Designing a minibinder against a tRNA methyltransferase

The target is tRNA (guanosine(18)-2'-O)-methyltransferase: MQLSHEETQFERKTFPITIICDHIYFQQNIGSIFRISEAFGVEAIFFLGKDIPLTPRKINKTSRSTHLRVPYTVVETELEIKEYLLANKYEIIALEIAHNSEALQKVSIERNKKIALLIGSEISGVSESLLEIAHQVVHIDMFGANSSMNVAQAASICLYEITNQLLQLK

The starting binder has 78 residues: QKEMSEEEKAAKKELERTLEMMRKLLKKFRETGSERYADIFFRAFQNFIDVYIDDGMPKYYELFIEALEILAELIAAQ

Predicted complex (target, then binder):
Amino acid sequence: MQLSHEETQFERKTFPITIICDHIYFQQNIGSIFRISEAFGVEAIFFLGKDIPLTPRKINKTSRSTHLRVPYTVVETELEIKEYLLANKYEIIALEIAHNSEALQKVSIERNKKIALLIGSEISGVSESLLEIAHQVVHIDMFGANSSMNVAQAASICLYEITNQLLQLK
Amino acid sequence: QKEMSEEEKAAKKELERTLEMMRKLLKKFRETGSERYADIFFRAFQNFIDVYIDDGMPKYYELFIEALEILAELIAAQ
Repeated sequence: MQLSHEETQFERKTFPITIICDHIYFQQNIGSIFRISEAFGVEAIFFLGKDIPLTPRKINKTSRSTHLRVPYTVVETELEIKEYLLANKYEIIALEIAHNSEALQKVSIERNKKIALLIGSEISGVSESLLEIAHQVVHIDMFGANSSMNVAQAASICLYEITNQLLQLK
Repeated sequence: QKEMSEEEKAAKKELERTLEMMRKLLKKFRETGSERYADIFFRAFQNFIDVYIDDGMPKYYELFIEALEILAELIAAQ
């Protein structure tokens, strides 16, 4: 027997995870990122890029009001976000298919480290400059003929694995 | 004197950026034949339509016509 949304009882929890969105512009992806961030207990979201479309009306439409519970900031330059992540000692994990990437399930999670999860442009992925500062680059293994996956879908799979590992590290 | 709202100015920028993304994706689709770029293209087109209906219609009708022309080019390339 399936439960309704109102009948579910999940433990409310926030994890030391911040999402860095590298030039994500599509409204549905922005909204989905807010929804999955709220669902997985993400502390904060940074949107990197010029003219990211984040008016309250647009966010409300696609996020189903989850943006009211997840803090977010817009930064326009890579330098600003790189300096922030390094100064605050984030473990930087990039979600990207790259020459040096490892399968997501092999990701190394330390109990006392803040995590920054880098996710990339709908067209271009994570920039090479940001990949260069990542401590780990992970990909999701895919077994079909088409290697394309929506960025918000990929982020949700990644958050599931990371939060699951964090829960096991108590 | 008619004043453009901050939302209308932001919408113009968003529509223009989405058109540029659509053109890049059309080019990549033509170069590769990959369904990946067509899939991303249709998501960009949906984003264009959502913004146009919410904030751009009817003021940015010319941009809407341009989006339809790019879409027609993608369909013809399939």

The target site offers Tyr25, Phe26, Pro53 and Ile123 for hydrophobic contact, basic Arg57, Lys58 and Lys61, acidic Asp51 and Glu122, and polar residues including Gln27, Asn146, Ser148 and Asn150. The binder meets it with two helices. All structures and binding effects here, however plausible, are computed rather than measured. Every change is made in the binder, and the partners named for a binder residue belong to the target.

1. What happens with R17Y, E35F and V51T? The binder's Arg17 lies against Tyr25, hydrogen-bonds to the Lys50 backbone and pairs with Asp51. Glu35 has no steady partner, and Val51 grazes Gln27 and Lys58. The variant ranks worse than the start and cannot be placed reliably on the target, so contacts offer no explanation.

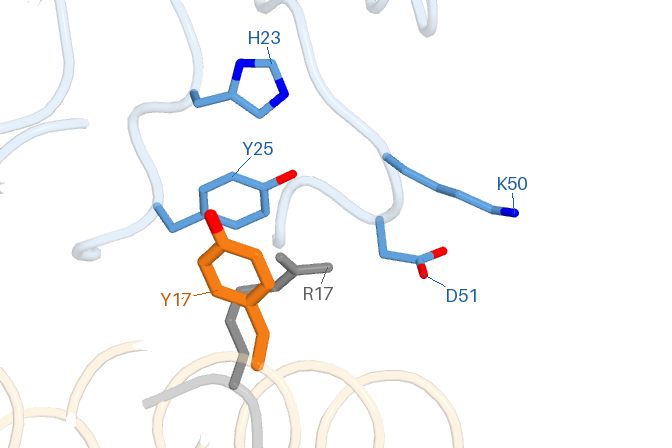
R17Y beside target Tyr25, Lys50 and Asp51, with the old side chain gray, the new one orange and target residues blue. The close-ups each come from a single predicted structure, whose polar contacts are dashed; some don't hold up in repeat predictions, and the text doesn't count them.

2. How do E7M, K13R, E14R and D55E fare? All replace salt-bridging residues: Glu7 pairs with Arg57, Lys13 with Asp51, Glu14 with Lys58, and Asp55 with Arg57 and Lys58. Glu14 also hydrogen-bonds to Gln27 and touches Pro53. The set is predicted to weaken binding greatly, and no dependable pose emerges. Trading an acid for arginine beside Lys58 is one plausible cause.

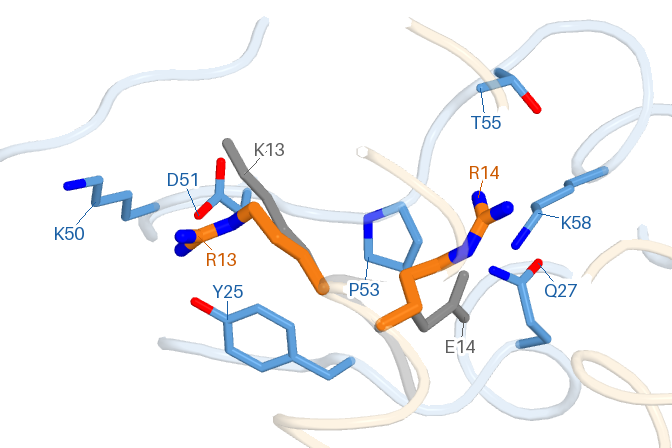
E14R and K13R, laid onto the earlier pose, near target Gln27, Asp51, Pro53 and Lys58.

3. What about E14Y, R17M and V51M? These replace the binder's charged partners for Lys58 and Asp51, along with the valine skimming Gln27 and Lys58. The calculation strongly disfavors the combination and leaves its placement uncertain. Neither tyrosine nor methionine can form a salt bridge, which may matter, though no change is tested alone.

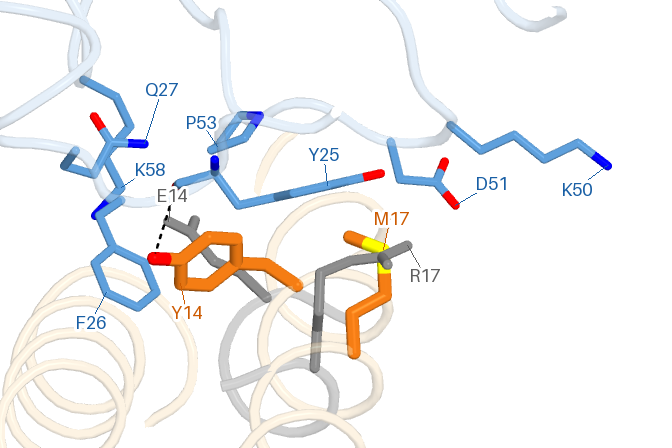
E14Y and R17M near target Tyr25, Gln27, Asp51 and Lys58.

4. Where do E7Q, A44N and D54W lead? Glu7 pairs with Arg57, Ala44 rests against Phe26, and Asp54 pairs with Lys61. The variant ranks far worse, with no trustworthy pose. Two acids facing the basic patch are gone, and asparagine may crowd Phe26; either could contribute.

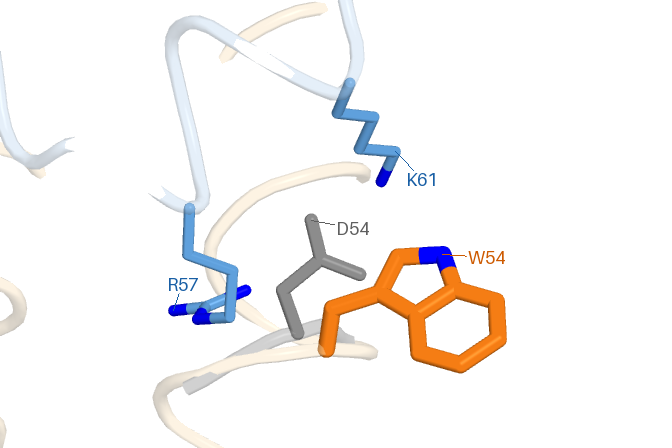
D54W, laid onto the earlier pose, near target Arg57 and Lys61.

5. What follows from R43E, A44G and G56D? Arg43 and Ala44, on the second helix, both lean on Phe26, while Gly56 sits in a loop without a steady partner. This set is predicted to strengthen binding greatly and becomes the running best. Glu43 keeps the Phe26 contact, Gly44 only brushes the ring, and Asp56 finds no partner. Elsewhere, binder Lys28 reaches Ile123 and Asp54 settles against Lys61. Smaller side chains may let the helix seat better, and added negative charge may suit the basic patch.

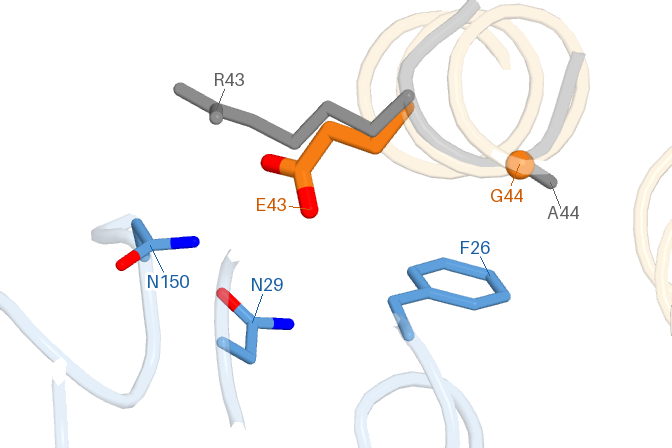
R43E and A44G near target Phe26, Asn29 and Asn150.

6. What do E14L, R36I and V51I do? Glu14 engages Gln27, Pro53 and Lys58, Arg36 touches Ser148, and Val51 lies at the fringe. The variant underperforms the running best in silico by a wide margin. Both isoleucines keep their predecessors' contacts. Leu14 touches Pro53 and Lys58 but offers neither hydrogen bond nor salt bridge, and binder Met21 loses Tyr25. Glutamate's lost polar contacts are the likeliest reason, consistent with trials 2 and 3.

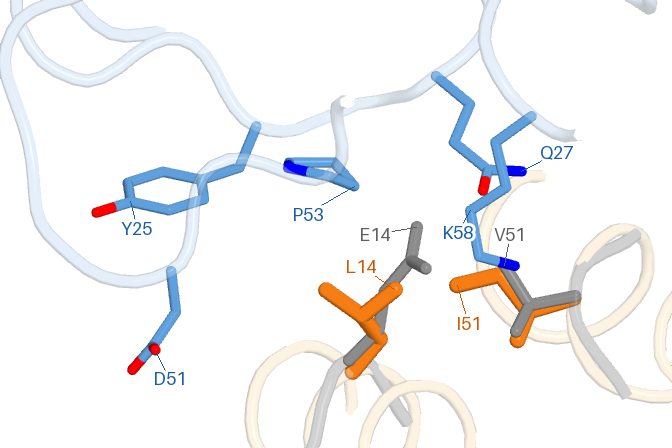
E14L and V51I near target Gln27, Pro53 and Lys58.

7. How does the design take I40V, G44F and D55Q? Ile40 touches Glu122, Gly44 is just within reach of Phe26, and Asp55 pairs with Arg57 and Lys58. The changes are predicted to be very harmful, and the binder has no convincing placement. Phenylalanine may not fit where glycine sat, and neutral glutamine cannot replace the salt bridges.

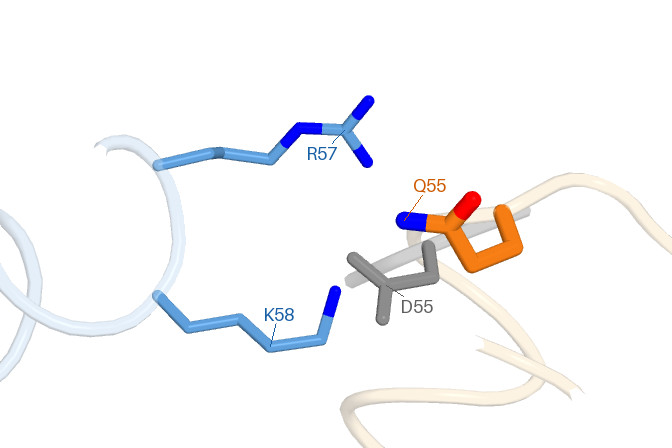
D55Q near target Arg57 and Lys58.

8. What comes of E7D, L25A and E35Q? In the running best, neither Glu7 nor Glu35 has a steady partner, while Leu25 rests on Ile123. The calculation favors the trio, which is carried forward. Asp7 stays unengaged, Ala25 only skims Ile123, and Gln35 meets Asn146. Binder Met21 gains Glu122 and Ile40 gains Ile123, so trimming the leucine may let its neighbors close around this loop.

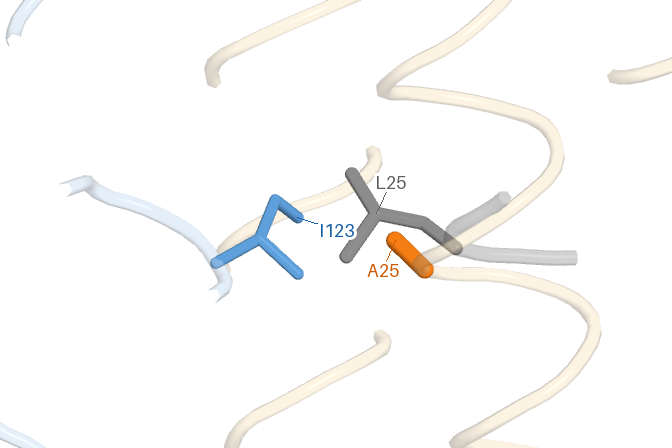
L25A beside target Ile123.

9. And A11T, Q35W, E43R and D54E? Ala11 has no steady contact, Gln35 touches Asn146, and Asp54 pairs with Lys61 and makes a backbone hydrogen bond to Arg57. Glu43, against Phe26, now also hydrogen-bonds to Asn150. The result ranks far worse. Thr11 bonds to Lys58, binder Asp7 pairs with Arg57, and Glu54 keeps Lys61, but the Asn146 contact and both earlier hydrogen bonds vanish. Undoing a change from trial 5 may be costly, since Arg43 touches Phe26 yet misses Asn150.

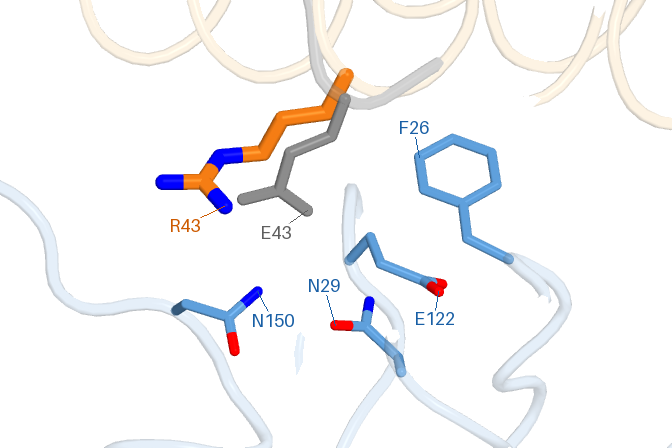
E43R near target Phe26 and Asn150.

10. What is the effect of M4P, A10K, R17I and I40V? Met4 and Ala10 lack steady partners, Arg17 engages Tyr25, Lys50 and Asp51, and Ile40 touches Glu122 and Ile123. This variant outperforms the running best in silico and replaces it. Pro4 and Lys10 stay unengaged, Val40 keeps both partners, and Ile17 keeps only Tyr25. Binder Lys13 also loses its salt bridge to Asp51. The contacts do not explain the gain, but they suggest that pairing with Asp51 is dispensable. I40V now looks an unlikely culprit in trial 7.

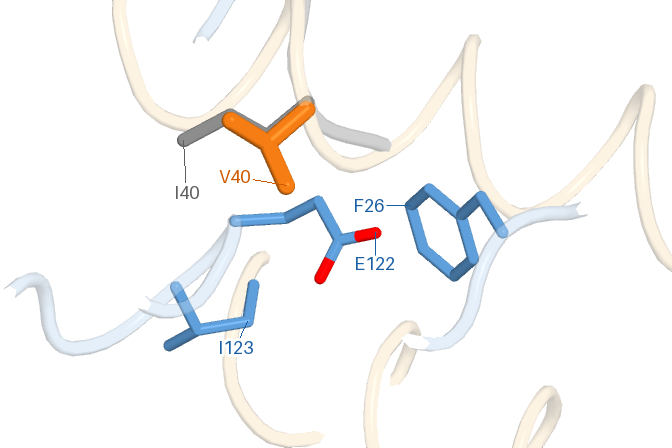
I40V near target Phe26, Glu122 and Ile123.

11. What do A25P, D39L, N47E and D55E bring? Ala25 skims Ile123, Asp39 hydrogen-bonds to Ser148, Asn47 touches Phe26 and bonds to the Gln27 backbone, and Asp55 pairs with Lys58. Predicted binding weakens sharply. Pro25 meets Ile123, Glu47 keeps asparagine's contacts, and Glu55 even adds Arg57. However, Leu39 loses Ser148, and binder Met21, Lys28 and Arg36 each lose a contact. Proline may distort the first helix, compounding the missing hydrogen bond.

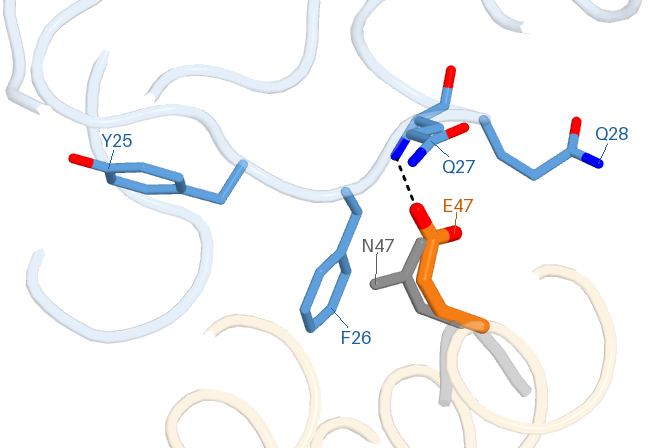
N47E near target Phe26 and Gln27.

12. How about D39T, V40D and E43Y? Asp39 bonds to Ser148, Val40 lies against Glu122 and Ile123, and Glu43 engages Phe26 and Asn150. The set is heavily disfavored by the calculation. Thr39 merely grazes Ser148, Asp40 keeps only Ile123, and Tyr43 keeps only Phe26. The lost hydrogen bonds probably count, as may repulsion between Asp40 and target Glu122.

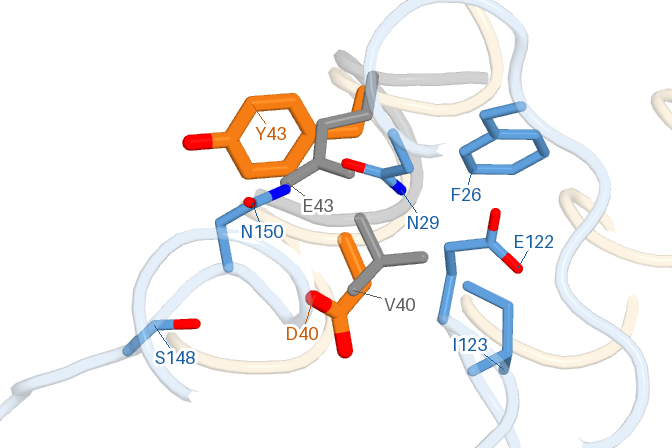
E43Y and V40D near target Phe26, Glu122, Ile123 and Asn150.

13. What results from K2P, K10A, M21I and Q35E? The lysines have no steady partners, Met21 spans Tyr25, Phe26, Glu122 and Ile123, and Gln35 now only brushes Asn146. The changes are predicted to be harmless, ranking about level, and the running best stays. Pro2 and Glu35 are unengaged, and Ala10 grazes Thr55. Ile21 loses Glu122 but keeps the hydrophobic partners, and binder Tyr37 reaches Ile123. Preserving that greasy contact probably suffices.

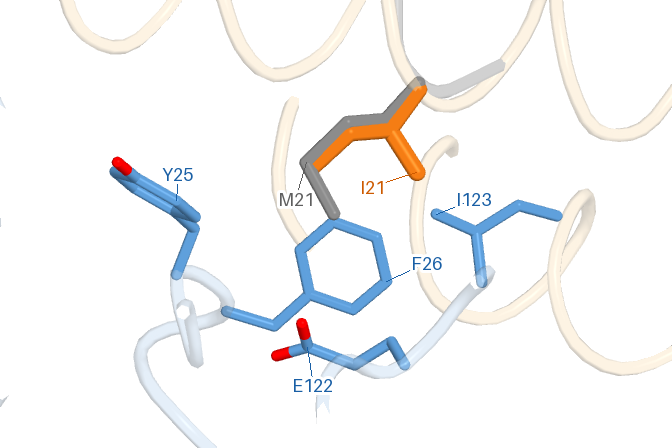
M21I near target Tyr25, Phe26, Glu122 and Ile123.

14. What happens under Q35G, E43D and D54P? Gln35 brushes Asn146, Glu43 engages Phe26 and Asn150, and Asp54 pairs with Lys61. The design underperforms badly in silico. Gly35 and Pro54 have no steady contacts, and Asp43 keeps Phe26 but seems too short for Asn150. Binder Val51 and Tyr52 move against Lys58, while Glu14 loses its salt bridge there. Glycine and proline may also unsettle the second helix.

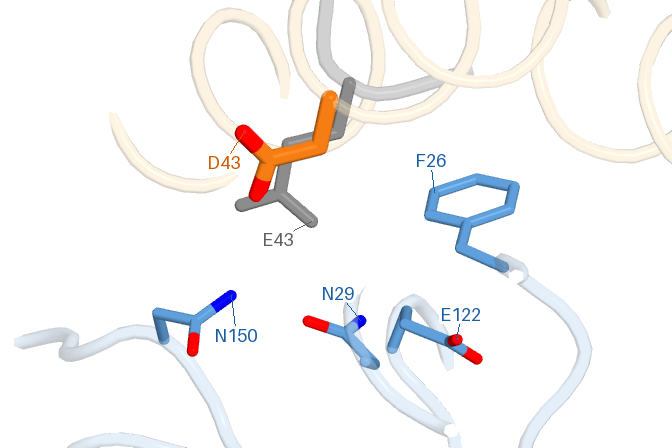
E43D near target Phe26 and Asn150.

15. How do K13H, D39H, V40M and N47V fare? Lys13 touches Asp51, Asp39 bonds to Ser148, Val40 meets Glu122 and Ile123, and Asn47 engages Phe26 and the Gln27 backbone. The variant ranks far worse, and its pose is unresolved. Valine's side chain cannot make asparagine's hydrogen bond, and larger residues at 39 and 40 may crowd the interface.

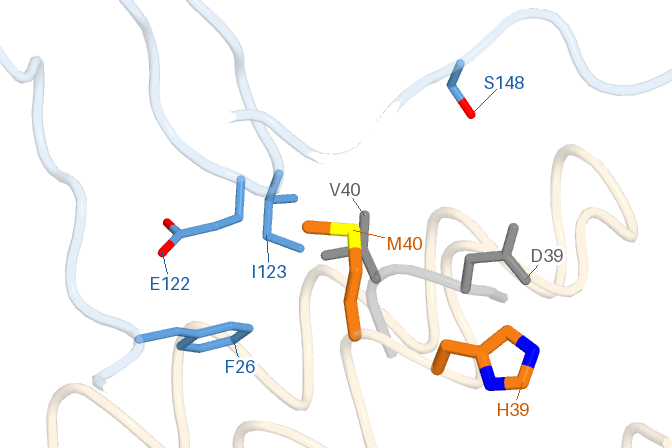
V40M and D39H near target Glu122, Ile123 and Ser148.

The overall best comes from trial 10 and also carries the changes of trials 5 and 8. It ranks far better than the start, with a confidently predicted interface: QKEPSEDEKKAKKELEITLEMMRKALKKFRETGSQRYADVFFEGFQNFIDVYIDDDMPKYYELFIEALEILAELIAAQ

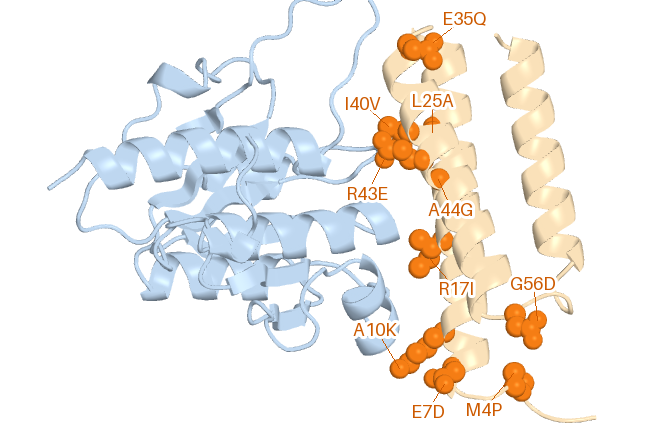
The final complex, with the target pale blue, the binder pale orange and side chains that differ from the start as orange spheres.

What does this target want? Since changes always come in groups, the lessons for single positions are inferences. The predictions favor hydrophobic cover for target Tyr25, Phe26 and Ile123: isoleucine at binder position 17, methionine or isoleucine at 21, and valine or isoleucine at 40, with small residues at 25 and 44. Around that patch they favor hydrogen bonds from binder Asp39 to Ser148, Glu43 to Asn150, and Asn47 to the Gln27 backbone. Target Lys58 and Lys61 call for acids, supplied by Glu14, Asp54 and Asp55, whereas salt bridges to Asp51 appear optional.

The predictions argue against replacing those acids or hydrogen-bonding residues, even with a similar side chain of different length. They also suggest avoiding bulk at 44, an acid at 40, and proline within the contacting helices.